Interviewer: A lone phenylalanine sits among the mostly polar residues of this helical site. The target is a rubrerythrin diiron-binding domain-containing protein from Planctomycetota: MAKITQQDKDKIIGEFETMKSFEESARDLYLKISSEPSVENQRIKNTFAVIAKDEQRHAEIVQKIINIISNAL

The starting binder is an antibody Fv: VH: QVQLVQSGAEVKKPGASVKVSCKASGYTFTEHYLHWVRQAPGQGLEWVGWIFPFFGLTFYAQKFRGRVTMTRDTSISTAYMELSRLRSDDTAVYYCARLIGIGRSGGVDRGPWGRGTLVTVSS VL: QAVLTQPPSVSGAPGQRVTISCTGSSSNFDDDYYVHWYQQLPGTAPKLLIYENSNRPSGVPDRFSGSKSGTSASLAITGLQAEDEADYYCQSKLFYTSTTVFGGGTQLTVL

Computed backbone of the complex, before any changes:
């Protein structure tokens, strides 16, 4: 890992934490749609459950990036 | 500094509603989950729910569904929790908190909790 | 119905080491879930003490440490001091739901 200052490290971690927050919010939005009783089309519900799983995986990847950056010092 | 400033203590009768506010500063309010956690006297922490302010997306603990509403006003960086049909066992300190997060002044190591709002429900 | 289980109380003399356990159900947590620890001094709001299993925030003394193995996490406090007398909570986020779970809390008494 290239050497970075503590200020650089904090800024970069903050940006990835924001990215992770939005990935998680997208997952949670899709989960809400997939379980919504007023949405009767099962194909639509299943699609949102699938893309929620993708967003969960994206959030996990972002967390791994954060861990790598945090451990670089 | 990252801060969460809550409204003052409330005294309510059973059957009433209460609305607690939480004003955020020192970070981008819309980009992070904000949680509500309560603590009855002498008891542990009990999670009530969260709001993600950008979307206004909420999720409530099952115990509170149907009685709790979480909202926000992004123009003043303020979140609200309203609890209706109050009963005596709703007497607690209600906290707003960023449970996990990295902020610029408070950082992950100081993730802010509000000081709490005491809600007393007496018959 | 995810549960994080903590002992209700622990105690130790000044200078000693104490540990506080936090155990999750294996059906609700996988090996990659993260545990966070909060200290609540009497009459105050909780404060973050350890995040993501073992990371210590700035300003937290290094006599506080966290670890996780399997479905169990542990908070260790060495060199116990009178001001460590507080309630300690573990917290995690359930992997397959949008919920947050706190442990029941552990009251630490310094003898």
């Amino acid at each position: 890992m290239a050497k970075i200052t503590q200020q650089d490290k904090d800024k970069i971690i903050g940006e990835f934490e924001t990215m992770k927050s939005f990935e998680e919010s997208a997952r949670d939005l899709y989960l809400k749609i997939s379980s919504e009783p007023s949405v009767e089309n099962q194909r639509i519900k299943n699609t949102f459950a699938v893309i929620a799983k993708d967003e969960q995986r994206h959030a996990e990847i972002v967390q791994k990036i954060i861990n790598i950056i945090s451990n670089a010092l | 500094q990252v801060q969460l400033v809550q409204s003052g203590a409330e005294v309510k009768k059973p059957g009433a509603s209460v609305k607690v506010s939480c004003k955020a500063s020192g970070y981008t309010f819309t980009e992070h989950y904000l949680h509500w956690v309560r603590q009855a006297p002498g008891q542990g922490l009990e999670w009530v729910g969260w709001i993600f302010p950008f979307f206004g997306l909420t999720f409530y603990a099952q115990k509170f569904r149907g009685r709790v509403t979480m909202t926000r006003d992004t123009s003043i960086s303020t979140a609200y929790m309203e609890l209706s049909r109050l009963r005596s066992d709703d007497t607690a300190v209600y906290y707003c908190a960023r449970l996990i997060g990295i902020g610029r002044s408070g950082g992950v190591d100081r993730g802010p909790w509000g000081r709490g709002t005491l809600v007393t429900v007496s018959s | 119905q995810a549960v994080l289980t903590q002992p209700p109380s622990v105690s130790g003399a000044p200078g000693q080491r104490v540990t506080i356990s936090c155990t999750g159900s294996s059906s609700n947590f996988d090996d990659d879930y993260y545990v966070h620890w909060y200290q609540q001094l009497p009459g105050t709001a909780p404060k973050l003490l350890i995040y993501e299993n073992s990371n210590r925030p700035s300003g937290v003394p290094d006599r506080f440490s966290g670890s996780k193995s399997g479905t169990s996490a542990s908070l260790a406090i060495t060199g116990l001091q009178a001001e460590d007398e507080a309630d300690y909570y573990c917290q995690s986020k359930l992997f397959y739901t949008s919920t947050t779970v706190f442990g029941g809390g552990t009251q630490l008494t310094v003898l």

How do they meet?

Designer: Every structure and effect described here comes from prediction, not measurement. Numbering is sequential along each chain. That phenylalanine, target F22, lies against heavy-chain E31, F52 and F54. Nearby, heavy-chain Y33 and light-chain S98 hydrogen-bond to target D28. This design is our initial template, the running best against which each trial is judged.

Interviewer: What happens with heavy-chain L57->F / light-chain Y34->E, in CDR-H2 and CDR-L1?

Designer: The pair is predicted to bind worse, so the template stays. Heavy-chain L57 rests on target D28 and L29, while light-chain Y34 lies against target Q63 and hydrogen-bonds to N67. The variant cannot be placed reliably, leaving the cause unclear.

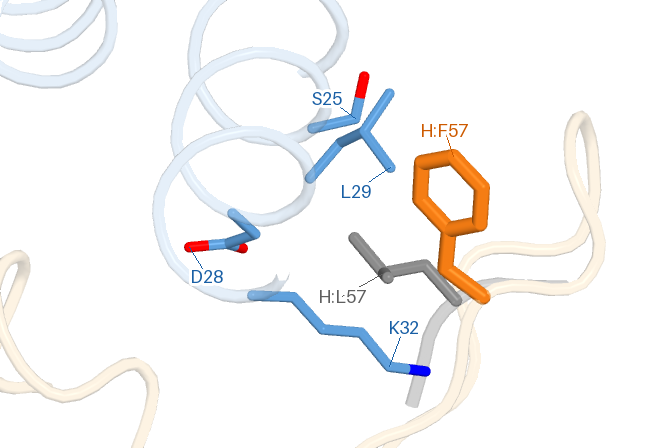
Heavy-chain L57->F beside target D28 and L29, with the old side chain gray, the new one orange and target residues blue. In every panel, a dashed line is a polar contact in that particular model; the description keeps to bonds found in a majority of the models.

Interviewer: And heavy-chain Y33->N / F55->S, in CDR-H1 and CDR-H2?

Designer: Predicted affinity falls, and neither is kept. Both original rings touch target S25, and Y33 hydrogen-bonds to target D28 and the backbone of E24 and S25. Smaller polar residues probably cover that helix poorly, though there is no dependable pose to confirm it.

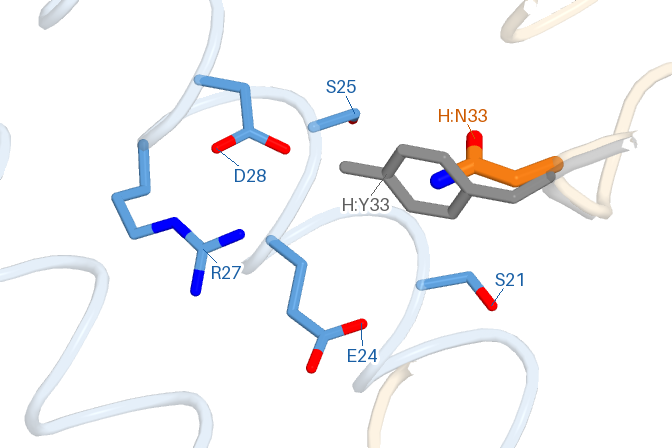
Heavy-chain Y33->N, overlaid on the template's pose, near target E24, S25 and D28.

Interviewer: What about heavy-chain H32->R / R104->A, in CDR-H1 and CDR-H3?

Designer: The modelled interface improves, and this becomes the template. Where histidine only grazes target T18 and S21, arginine lies along E17 and T18, hydrogen-bonding to T18 and the G14 backbone. Position 104 goes from no stable contact to brushing target E17. Heavy-chain E31 also gains a hydrogen bond to target T18, and light-chain Y96 meets target K53. The contacts point toward R32, but this trial cannot separate the substitutions.

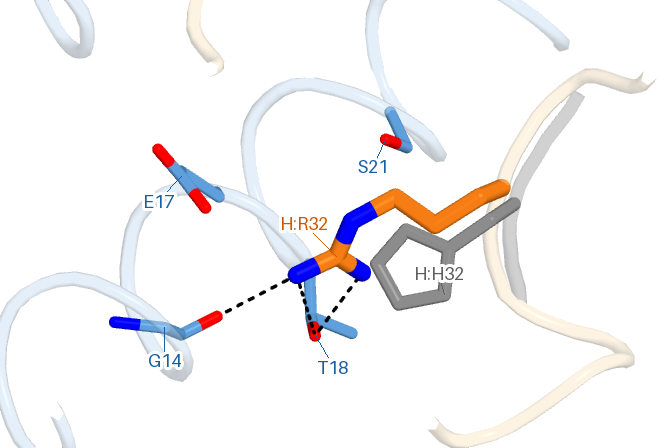
Heavy-chain H32->R with target G14, E17, T18 and S21.

Interviewer: How does heavy-chain S105->D fare in CDR-H3?

Designer: It is predicted to be strongly deleterious and is dropped. The serine only skims target I13 and S70, and the variant has no reliable pose. Added negative charge may be unwelcome near target E17, or the loop may need a small residue here.

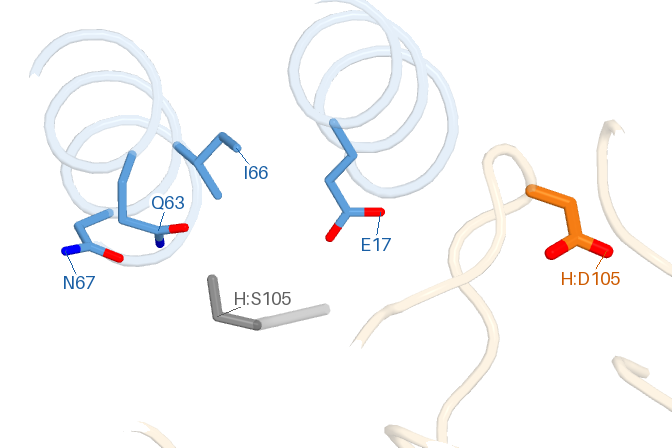
Heavy-chain S105->D, overlaid on the template's pose, near target E17, Q63, I66 and N67.

Interviewer: And heavy-chain S105->W / G107->A, in the same loop?

Designer: Predicted affinity falls sharply, so the template stands. G107 has no lasting target contact, and the variant's placement is again uncertain. Since both aspartate and tryptophan at 105 accompany large losses, limited room or loop shape seems likelier than charge alone, although the alanine may contribute.

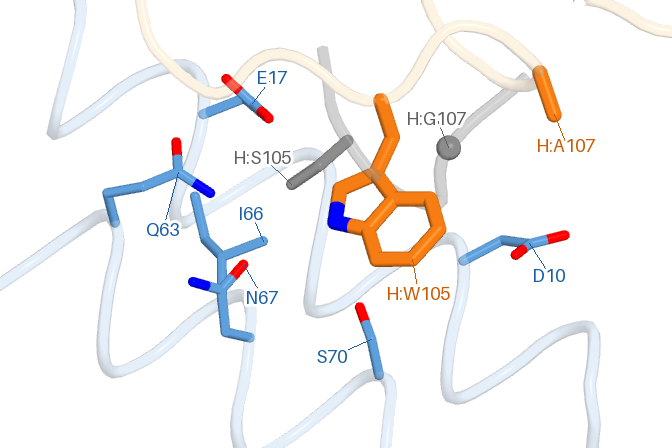
Heavy-chain S105->W / G107->A with target D10, E17, N67 and S70.

Interviewer: What comes of heavy-chain G107->R / light-chain F95->W, in CDR-H3 and CDR-L3?

Designer: This variant outperforms the template in silico and replaces it. The arginine reaches target D10 to form a salt bridge that glycine cannot make. The broader tryptophan keeps the phenylalanine's contacts with target K53 and Q56 and adds R27. Light-chain K93 regains a salt bridge with target E24, while light-chain Y96 leaves target K53. Either substitution, or both, could explain the gain.

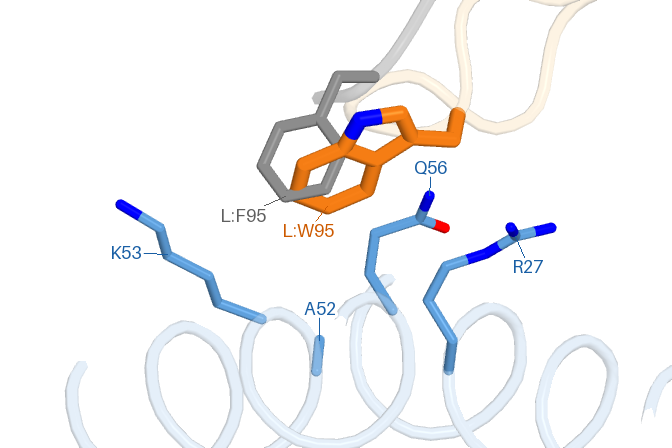
Light-chain F95->W with target R27, A52, K53 and Q56.

Interviewer: What does heavy-chain R32->L do in CDR-H1?

Designer: The modelled interface deteriorates, so arginine stays. Leucine merely brushes target E17 and S21, and its side chain cannot hydrogen-bond to T18 or the G14 backbone. Heavy-chain Y33 also loses its packing against target S25. This isolated change suggests that the position needs both reach and a polar tip.

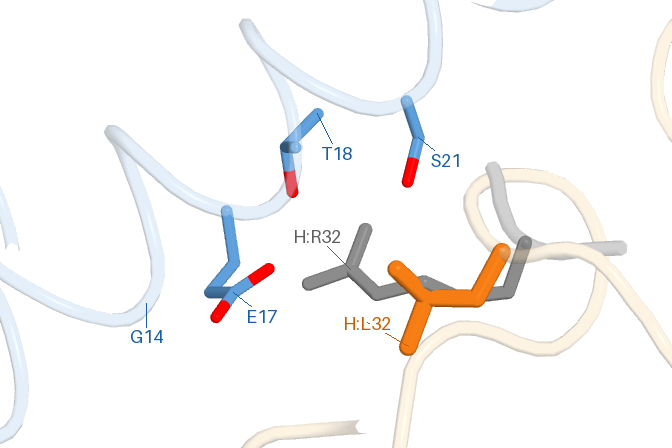
Heavy-chain R32->L with target G14, E17, T18 and S21.

Interviewer: And heavy-chain L57->Y / light-chain Y96->I, in CDR-H2 and CDR-L3?

Designer: The combination underperforms in silico and is set aside. Tyrosine at 57 keeps target D28 and L29 and adds K32, while either residue at 96 hardly reaches target L31. However, the heavy-chain T58 backbone loses its hydrogen bond to target K32, heavy-chain F55 leaves target S25, and light-chain E52 loses a salt bridge with target K20. A ring at 57 may unsettle its neighbours, though neither trial there tests it alone.

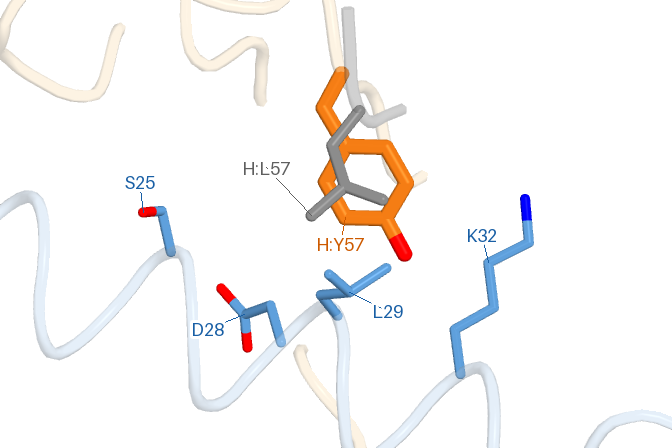
Heavy-chain L57->Y with target S25, D28, L29 and K32.

Interviewer: What about heavy-chain I102->S / G111->Y in CDR-H3, together with light-chain K93->Y in CDR-L3?

Designer: Predicted affinity rises, and all three carry forward. Light-chain Y93 trades lysine's salt bridge with target E24 for a hydrogen bond to D28, removing a positive charge beside target R27. Heavy-chain S102 gives up isoleucine's packing against target E17 and only skims K20 and E24, while the new Y111 grazes E17. Heavy-chain R32 gains a salt bridge with target E17, and heavy-chain R110 with D10 and E17, although light-chain E52 loses its bonds to target K20 and Q63. No single substitution can take the credit.

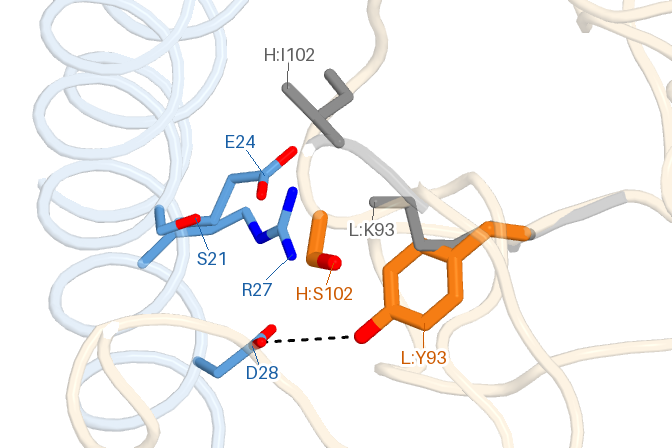
Heavy-chain I102->S / light-chain K93->Y, with the old binder overlaid on the new pose, near target S21, E24, R27 and D28.

Interviewer: What does the reversal, light-chain Y93->K, do alone?

Designer: It is predicted to be neutral, and the template keeps tyrosine. The hydrogen bond to target D28 disappears, like charge returns beside target R27, and heavy-chain R110 loses its salt bridges. These contacts do not explain the unchanged result, which suggests that the preceding gain owes more to the heavy-chain substitutions.

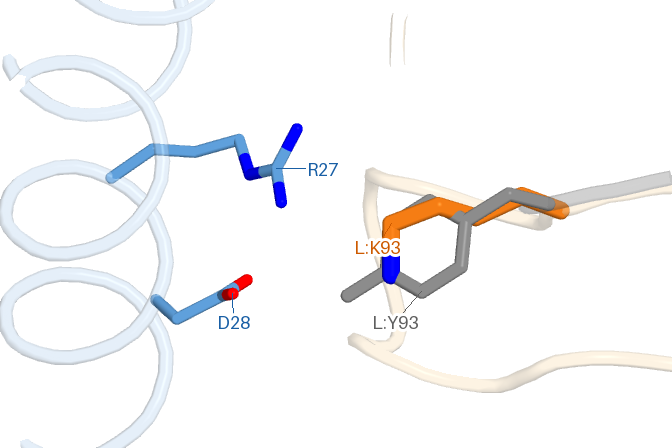
Light-chain Y93->K with target R27 and D28.

Interviewer: And heavy-chain E31->H / light-chain F29->I, in CDR-H1 and CDR-L1?

Designer: Predicted affinity is about the same, and neither is adopted. Histidine loses glutamate's hydrogen bond to target T18 but preserves the packing against T18 and F22 and the backbone hydrogen bond to S21. Those shared contacts may matter more than charge. Neither residue at light-chain 29 engages the target consistently.

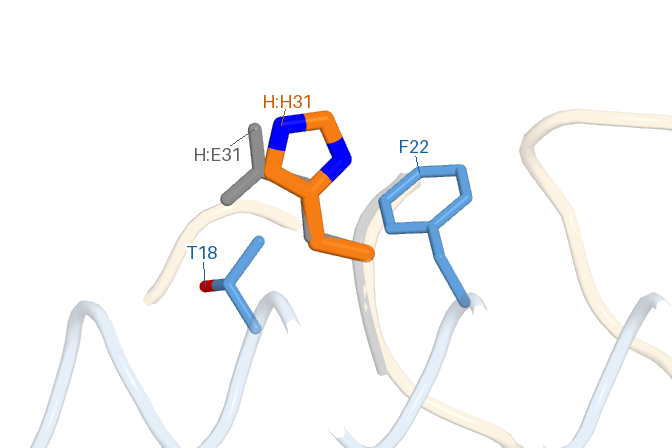
Heavy-chain E31->H with target T18 and F22.

Interviewer: How about R32->H / F55->N / R107->G, across the heavy-chain loops?

Designer: That variant is predicted to bind worse, leaving the template in place. Histidine touches target E17 and hydrogen-bonds to S21, but lacks arginine's bonds to G14, E17 and T18. Asparagine abandons the ring's contacts with target F22 and S25, and target D10 loses its salt bridges to heavy-chain R107 and R110. Any of these losses could contribute.

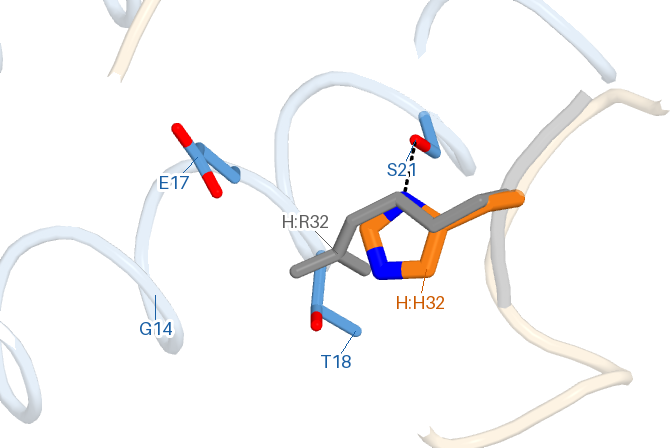
Heavy-chain R32->H with target G14, E17, T18 and S21.

Interviewer: What follows from heavy-chain F52->N / R107->N, in CDR-H2 and CDR-H3?

Designer: The modelled interface deteriorates severely, and both are discarded. F52 spans target S21, F22 and S25, whereas asparagine offers only a hydrogen bond to S25. N107 loses the salt bridge with target D10. Heavy-chain E31 also slips off target F22, and heavy-chain R32 loses contacts with target G14 and T18, suggesting that the ring helps seat CDR-H1.

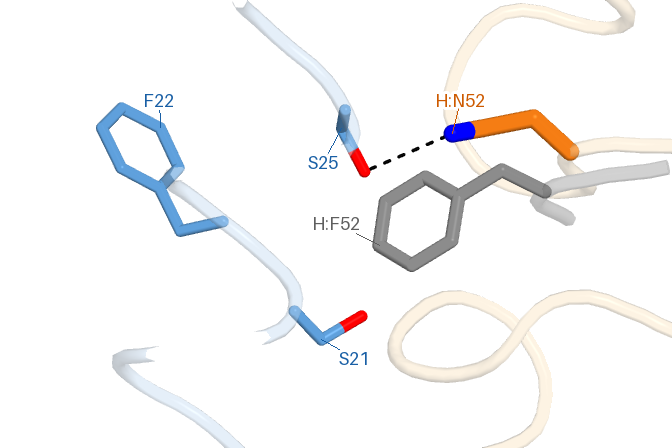
Heavy-chain F52->N with target S21, F22 and S25.

Interviewer: And heavy-chain F52->L / S102->Y, in those same loops?

Designer: This pair is predicted to bind far worse, so the template holds. Leucine retains only target S25, while tyrosine reaches target E60 and Q63, which serine does not. The same CDR-H1 contacts vanish as in the previous trial. That implicates the missing F52 ring, although each trial includes another substitution.

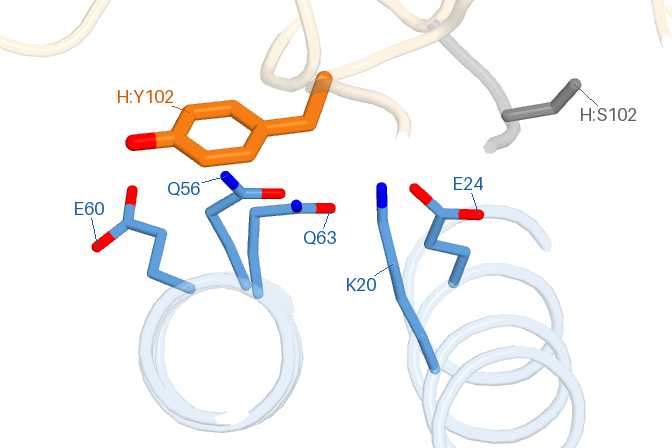
Heavy-chain S102->Y, with the old binder overlaid on the new pose, near target K20, E24, E60 and Q63.

Interviewer: What does heavy-chain S102->T do alone?

Designer: It is predicted to be beneficial and joins the template. Where serine makes only glancing contact, threonine hydrogen-bonds through its backbone to target K20 and E24 and through its hydroxyl to E24 and Q56, while nestling against A59 and E60. Its extra methyl group plausibly fills a small space and orients the hydroxyl. Light-chain Y93 also settles against target R27, though heavy-chain R110 loses its salt bridge with target D10.

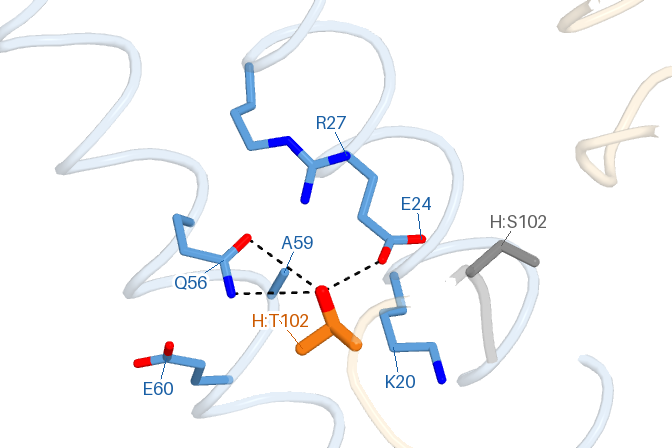
Heavy-chain S102->T, with the old binder overlaid on the new pose, near target K20, E24, Q56, A59 and E60.

Interviewer: Which design ranks highest overall?

Designer: That threonine variant, which is predicted to bind far better than the start and has a confidently modelled interface: VH: QVQLVQSGAEVKKPGASVKVSCKASGYTFTERYLHWVRQAPGQGLEWVGWIFPFFGLTFYAQKFRGRVTMTRDTSISTAYMELSRLRSDDTAVYYCARLIGTGASGRVDRYPWGRGTLVTVSS VL: QAVLTQPPSVSGAPGQRVTISCTGSSSNFDDDYYVHWYQQLPGTAPKLLIYENSNRPSGVPDRFSGSKSGTSASLAITGLQAEDEADYYCQSYLWYTSTTVFGGGTQLTVL

It carries heavy-chain H32->R / I102->T / R104->A / G107->R / G111->Y and light-chain K93->Y / F95->W.

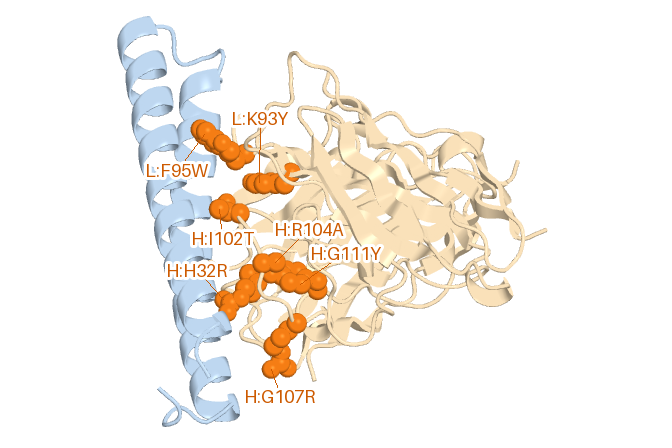
The final complex, with the target pale blue, the binder pale orange and side chains that differ from the start as orange spheres.

Interviewer: So what does this target want from a binder?

Designer: The predictions favor aromatic cover along the target helix from S21 to D28, supplied by heavy-chain Y33, W50, F52, F54 and F55. Single substitutions support a long hydrogen-bond donor, arginine, at heavy-chain 32 for target G14 and T18, and a small, branched, polar threonine at heavy-chain 102 between target E24 and Q56. Heavy-chain R107 facing target D10 and light-chain W95 against target R27, K53 and Q56 are favored as a pair. Heavy-chain 31 and light-chain 93 tolerate the alternatives tried.

The predictions argue against aspartate at heavy-chain 105 and leucine at heavy-chain 32. Less directly, because the substitutions come in groups, they also disfavor bulk at heavy-chain 105, a ring at heavy-chain 57, and removing the rings at heavy-chain 33, 55 and especially 52.